A nanobody against a CheW-like domain

The starting design is a 126-residue nanobody that rests its CDR3 loop along a strand of its target, a CheW-like domain-containing protein from Campylobacterales.

Target: MSEYFIFKLMDENYAIELAHVKEILVHSQVIITPLFTEPKWVEGVLNLRGEVIPVVDLRVRFGATKPLFDEETVIIVIRTEEQKLIGIIVDKIELIHEITGELLTQTDEMGIGIDPHYIKGLAKISSSQMSVVLDIDTVLNIEELTTI

Starting design: QVQLQESGGGLVMTGGSLRLSCAVSGRTIDIASMAWFRQAPGKEREFVSGMNFDDGSTYSADSVKDRFTISRDKTKNTVYLQMNSLKPEDTAVYYCAALRFRVTNIEAGWDGGGYWGQGTQVTVSS

Computed backbone of the complex, before any changes:
Amino acid sequence: MSEYFIFKLMDENYAIELAHVKEILVHSQVIITPLFTEPKWVEGVLNLRGEVIPVVDLRVRFGATKPLFDEETVIIVIRTEEQKLIGIIVDKIELIHEITGELLTQTDEMGIGIDPHYIKGLAKISSSQMSVVLDIDTVLNIEELTTI
Amino acid sequence: QVQLQESGGGLVMTGGSLRLSCAVSGRTIDIASMAWFRQAPGKEREFVSGMNFDDGSTYSADSVKDRFTISRDKTKNTVYLQMNSLKPEDTAVYYCAALRFRVTNIEAGWDGGGYWGQGTQVTVSS
Repeated sequence: MSEYFIFKLMDENYAIELAHVKEILVHSQVIITPLFTEPKWVEGVLNLRGEVIPVVDLRVRFGATKPLFDEETVIIVIRTEEQKLIGIIVDKIELIHEITGELLTQTDEMGIGIDPHYIKGLAKISSSQMSVVLDIDTVLNIEELTTI
Repeated sequence: QVQLQESGGGLVMTGGSLRLSCAVSGRTIDIASMAWFRQAPGKEREFVSGMNFDDGSTYSADSVKDRFTISRDKTKNTVYLQMNSLKPEDTAVYYCAALRFRVTNIEAGWDGGGYWGQGTQVTVSS
């Protein structure tokens, strides 16, 4: 049984395992130094209390071309399995929400617009809402994009 | 299972002070941050002040940042909210909440995820 952190990308609910989440930052309150390199979803770096960490834009990772930045935009700081910190830009956090529950793993036919191998399953938010649980290490590890 | 218990609320005159306490019990090793919220009658719950446990950093809503101070006593697993220069608009039920990750000042709706106390009433009379 796992706990999840829920966020929005392009009007859809997504989640990551809570164990990965270390910090939430308001995008407008931090300075990202752009890198202008490939891949395009790597936005740049930020200085988090003396540690320089990479920042990626999950909206661009999932196909957005010029996503908006506004007062709701946040950066989720996660820790990877390799113990590295990465900042992940998302559209907003609708709720600061920690949930527990069983992961539904039959997701192949759900019409989700991202590559199924990035998806661990679905988590139930409420009686009427589901969230796509991402395999964040797979999403962020370019070497694991072998299906290209 | 983490349990939070607020205390220290009550009736106070404008310009007075109160100190709220939030005692934390149960499996507390995973708690990374705590915050105070308040809810006035007919209004949505709003963020008041928070603290990150790893470095002791604090953050507060603009409306209270020069009057309210959050602090922690690690030996008692207790977080405090010192409220000075109280105004009638500070009247609300005050809740403490705990999370397993650090936060900055986030005012997004917090719907009951994480751990919550039962609340303590603060009434500021003119």

Every structure and binding effect described here is computed, not measured. Numbering is sequential along each chain, with no antibody scheme applied.

Binder R102 and T104 make backbone hydrogen bonds with the target strand at K22 and I24. Binder F101 lies in a mostly hydrophobic patch formed by target F5, L18, V21, K22, I24 and I96. On either side of it, binder R100 forms a salt bridge with target E3, and binder R102 forms another with target E23.

The first mutant changes D to T at position 55, in CDR2, and F to M at position 101. The aspartate only grazes target R49, while the phenylalanine fills the hydrophobic patch. The predicted effect on binding is detrimental, so the starting design remains the current lead. No reliable pose emerges. Losing the ring is a plausible cause, though the two mutations cannot be separated.

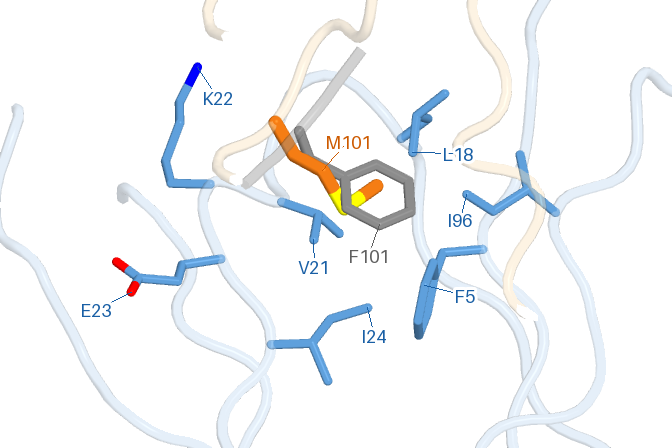
F to M at position 101 among target F5, L18, V21, I24 and I96, with the old side chain gray, the new one orange and target residues blue. Each close-up shows one of several predicted models, with close polar atoms joined by dashes; the text follows the consensus of the predictions, so the two can differ.

Another mutant changes R to K at position 102, where arginine pairs with target E23 and lies against the like-charged target R49. Predicted binding goes down relative to the current lead. The mutant cannot be placed with confidence, which suggests that a positive charge alone is not enough here.

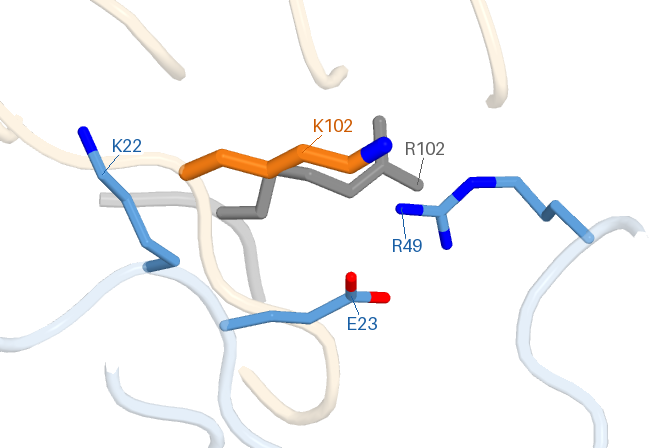
R to K at position 102, overlaid on the earlier pose beside target K22, E23 and R49.

F to L at position 101 comes with I to Q at position 106, replacing the ring in the patch and an isoleucine with no steady contact. The thing to know about this pair is that it is expected to weaken the interaction. Its pose is uncertain. Leucine, like methionine, may be a poor substitute for a broad, flat ring, but the glutamine could also contribute.

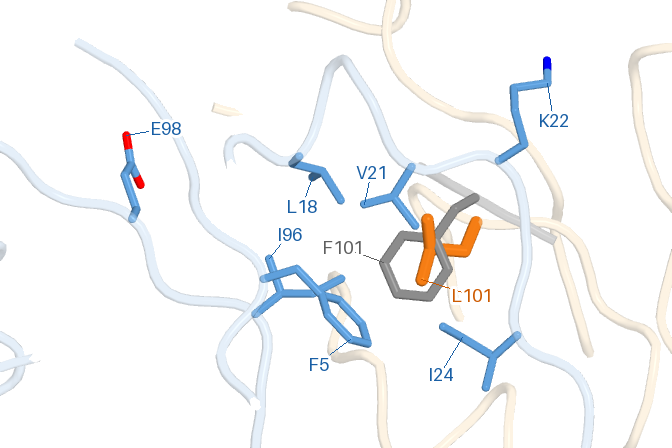
F to L at position 101 among target F5, L18, V21, I24 and I96.

R to I at position 102 exchanges the partner of target E23 for a branched hydrocarbon. What this does to predicted binding is weaken it. No dependable pose results, perhaps because isoleucine has neither the reach nor the charge to engage the glutamate.

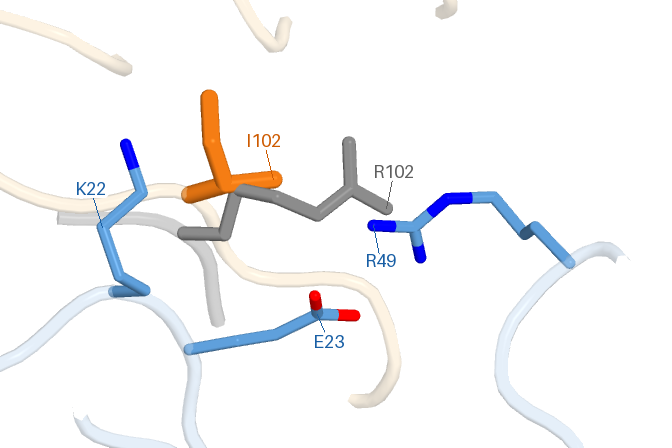
R to I at position 102 near target K22, E23 and R49.

G to L at position 109 adds a side chain where CDR3 has no lasting contact. Were the binder to take it on, the computed result would be an improvement in binding, and this mutant becomes the current lead. The leucine settles against target F5, I24 and I93, and binder I106 now meets target V26, although binder T104 loses its backbone bond. Burying more nonpolar surface probably outweighs that loss.

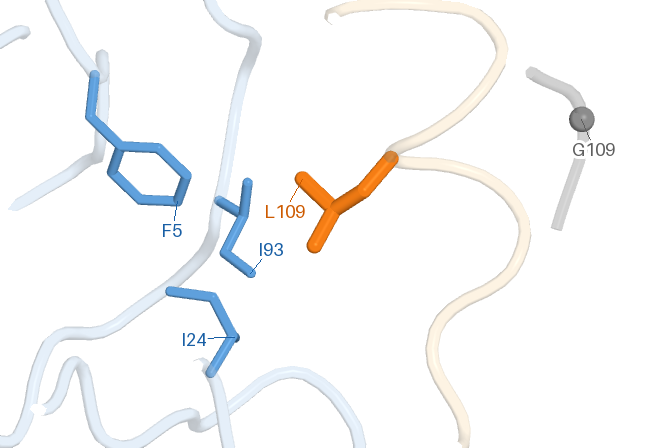
G to L at position 109 by target F5, I24 and I93, with the old binder overlaid on the new pose.

T to Q at position 104 alters a residue that now has no steady hold on the target. The modelled effect on binding is favorable, and Q104 joins L109 in the current lead. The glutamine makes no steady contact either, so the contacts leave the gain unexplained.

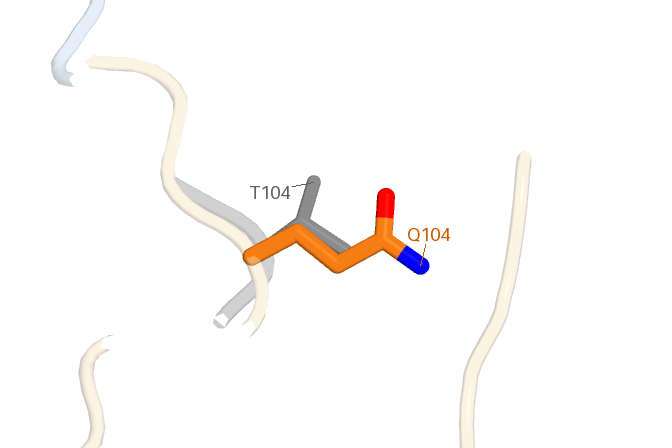
T to Q at position 104, with no target residue near enough to draw.

R to Q at position 100 replaces the arginine that pairs with target E3 and leans on target L18. Predicted binding falls below that of the current lead. Glutamine still hydrogen bonds to E3, but the charge pairing and the L18 contact are gone, which likely accounts for the drop.

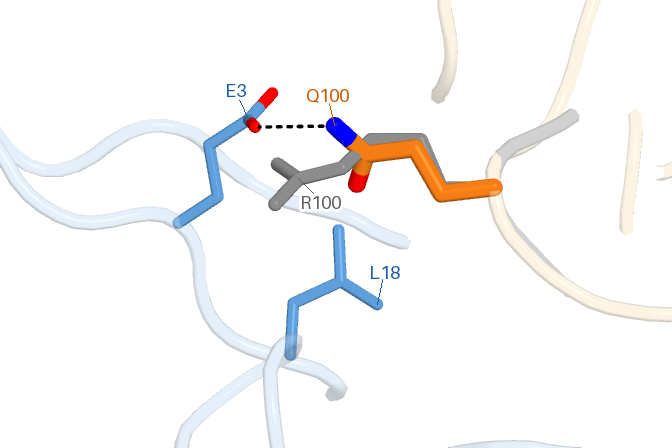
R to Q at position 100 near target E3 and L18.

R to K at position 102 returns, now alongside Q104 and L109, again replacing the partner of target E23. The mutation is predicted to weaken the interaction. Lysine keeps the backbone bonds and stays close to target R49, but makes no salt bridge. Arginine's longer side chain and forked tip seem better shaped to engage E23.

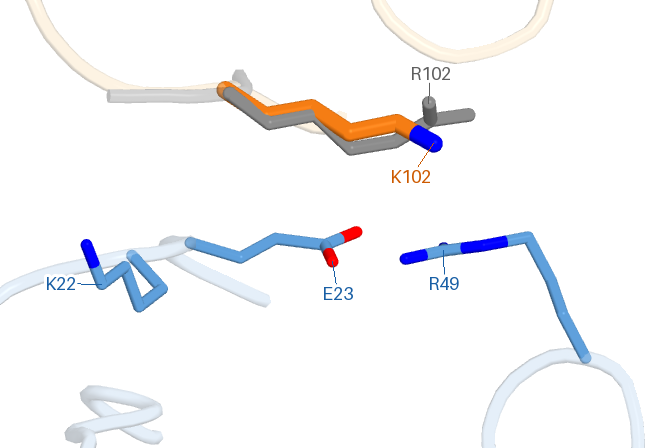
R to K at position 102 near target K22, E23 and R49.

N to Y at position 52 puts an aromatic ring at a CDR2 site with no regular target contact. What it does to computed binding is strengthen it, and Y52 is carried forward. The tyrosine also lacks a steady partner, so no direct contact explains the result.

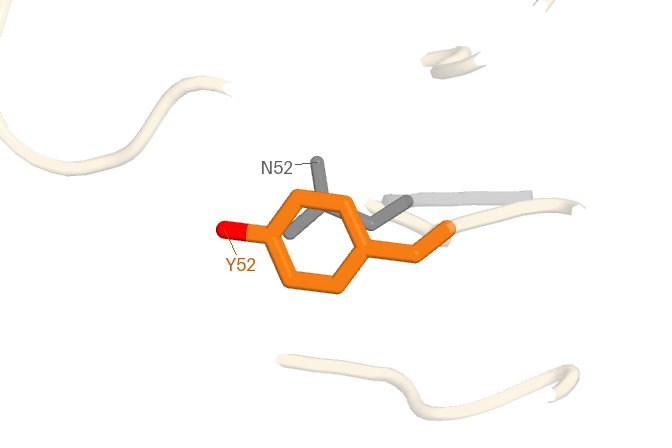
N to Y at position 52, with no target residue within drawing range.

R to Y at position 102 sets a neutral ring where arginine bridges to target E23. Were the binder to adopt it, the expected result would be a large loss of binding. The backbone bonds survive, but the salt bridge disappears, binder R100 leaves target L18, and binder F101 leaves target K22. New CDR2 contacts, including salt bridges from binder D54 to target K22 and binder D55 to target R49, apparently cannot compensate.

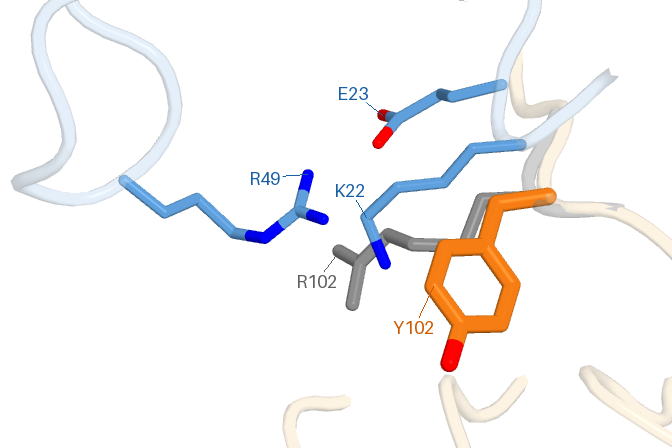
R to Y at position 102 near target K22, E23 and R49.

R to K at position 102 is next combined with E to S at position 107. The arginine holds target E23, while the binder's glutamate has no steady partner. The predicted effect on binding is detrimental. Lysine again makes no salt bridge, serine gains no contact, and binder N105 loses a hydrogen bond it has with target Q29 in the current lead. Lysine's showing on its own makes it the likelier cause.

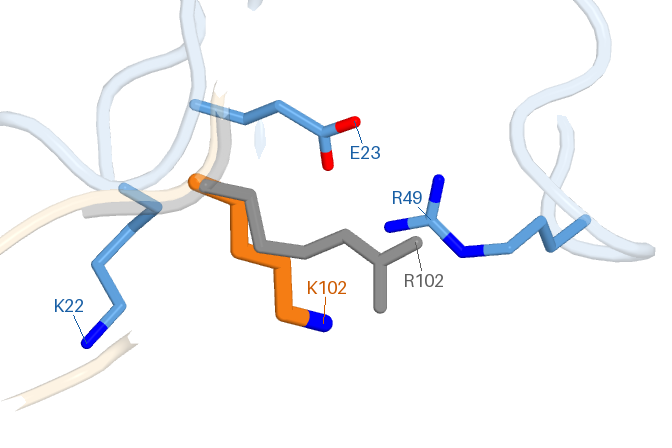
R to K at position 102, with target K22, E23 and R49.

R to N at position 100 and N to Y at position 105 replace, respectively, the partner of target E3 and L18 and the partner of target Q29. Modelled binding is down against the current lead. Tyrosine keeps the bond to Q29 and adds packing, and binder Q104 engages the target strand. However, the new asparagine merely brushes target V21, and binder L109 leaves target F5. The lost salt bridge may be to blame, as with glutamine at position 100.

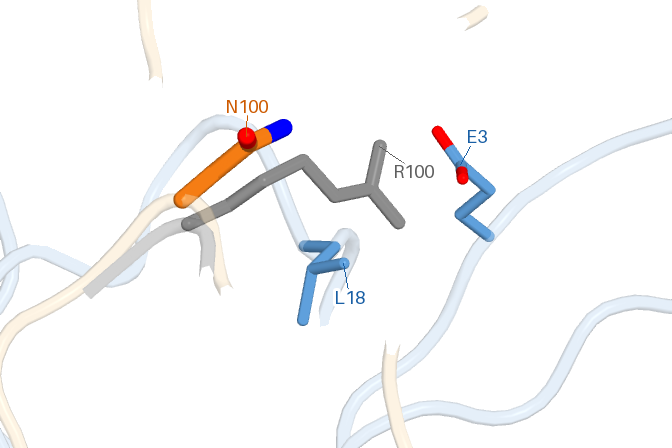
R to N at position 100 near target E3 and L18.

D to Q at position 55 and G to W at position 113 alter residues that lightly touch target R49 and I96, respectively. Together they are predicted to weaken the interaction. Neither new residue finds a steady contact, and the binder shifts. Its Q104 engages the strand, but its I106 and L109 give up packing against target V26, F5 and I24. Tryptophan may be too bulky for a glycine site, though its part is not isolated.

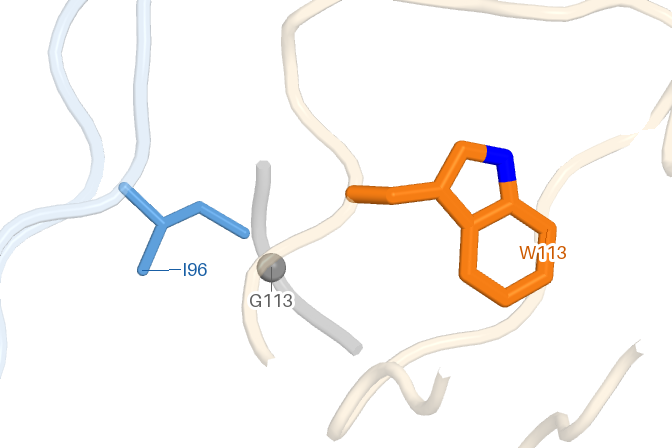
G to W at position 113 near target I96.

I to S at position 106 shortens a side chain that, in the current lead, rests against target I24 and V26. What this does to predicted binding is weaken it. Serine holds neither residue, and binder L109 loses target F5. New hydrogen bonds from binder Q104 to target I24 and binder Y115 to target E3 seem a poor exchange for that hydrophobic packing.

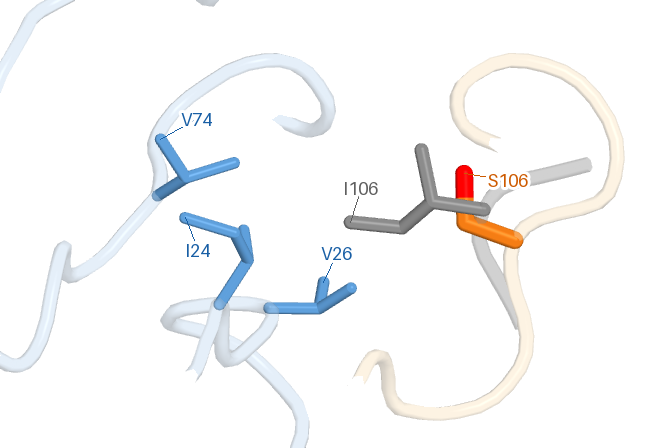
I to S at position 106 near target I24, V26 and V74.

F to D at position 101 swaps the ring in the hydrophobic patch for a short acid. Were the binder to carry it, the computed result would be a large loss of binding. No trustworthy pose is found. A carboxylate would presumably pay heavily to shed water here while covering little of the patch.

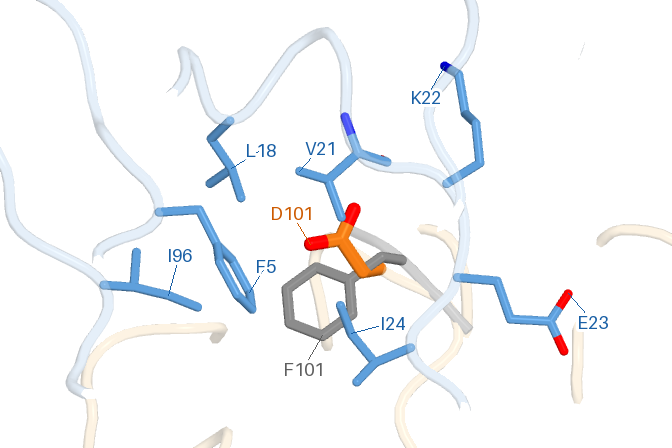
F to D at position 101, overlaid on the earlier pose among target F5, L18, V21, I24 and I96.

R to K at position 102 and N to P at position 105 replace the partners of target E23 and Q29. The predicted effect on binding is strongly detrimental, and the mutant has no settled pose. The drop exceeds that for lysine alone, so proline probably adds harm by constraining the loop and removing a hydrogen-bonding side chain.

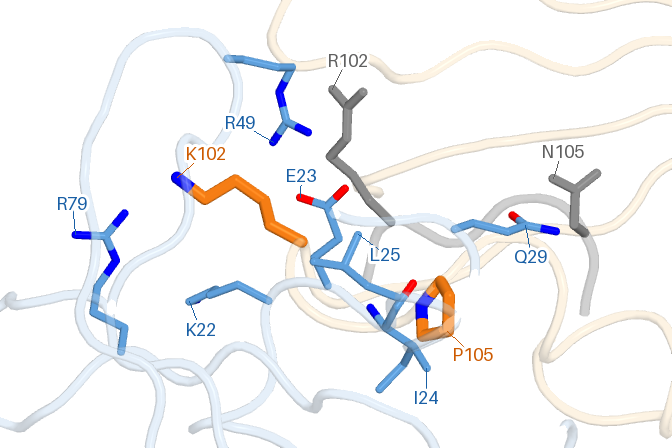
R to K at position 102 and N to P at position 105, overlaid on the earlier pose near target K22, E23, I24, Q29 and R49.

A to K at position 108 and D to K at position 111 change two CDR3 residues without steady contacts. Predicted binding goes up relative to the current lead, and both are kept. Binder K108 lies against target V26 and hydrogen bonds to the backbone of target E71, while binder K111 stays unengaged. Binder L99 meets target I96, and binder Q104 gains target I24 and L25. In exchange, binder R100, N105 and I106 let go of target L18, Q29 and V26, respectively. The new contacts may help, as may added positive charge facing an acidic target, but neither lysine can be credited alone.

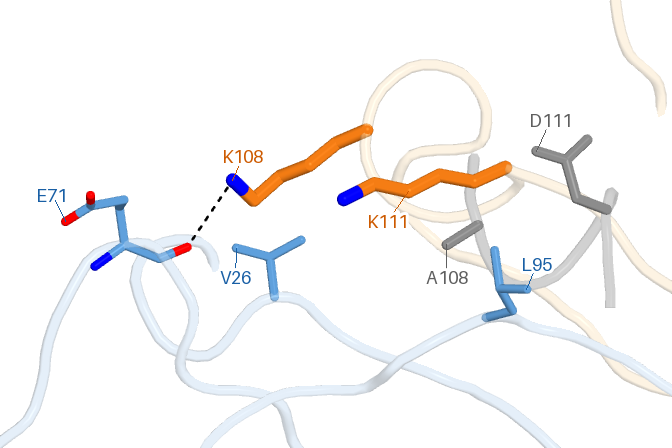
A to K at position 108 and D to K at position 111, with target V26, E71 and L95 and the old binder overlaid on the new pose.

This mutant is the best design overall. It carries Y52, Q104, K108, L109 and K111, has a confidently modelled interface, and is predicted to bind far better than the start.

Final design: QVQLQESGGGLVMTGGSLRLSCAVSGRTIDIASMAWFRQAPGKEREFVSGMYFDDGSTYSADSVKDRFTISRDKTKNTVYLQMNSLKPEDTAVYYCAALRFRVQNIEKLWKGGGYWGQGTQVTVSS

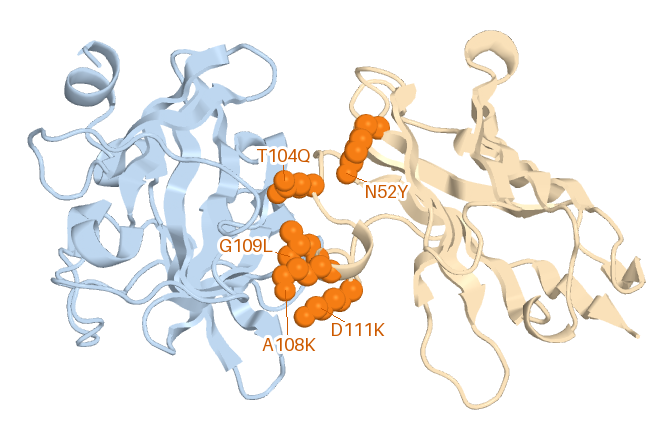
The whole final complex, with the target pale blue, the binder pale orange and the side chains that differ from the start as orange spheres.

Against this target, the predictions favor a CDR3 whose backbone pairs with target K22 and I24, with phenylalanine at binder position 101 filling the hydrophobic patch and arginine at 102 reaching target E23. They favor extending the nonpolar contact with leucine at 109, over target I24, V26 and I93. They also favor glutamine at 104, tyrosine at 52 and the lysine pair at 108 and 111, for less certain reasons. Binder L99, G113 and Y115 complete the interface at target I96 and E98.

Arginine at 100 and isoleucine at 106 are preferred to the replacements tried, although neither is among the final design's main contacts. The predictions weigh most heavily against an acid at 101, tyrosine at 102, and proline at 105 combined with lysine at 102. Even lysine alone, which keeps the charge at 102, is expected to cost binding.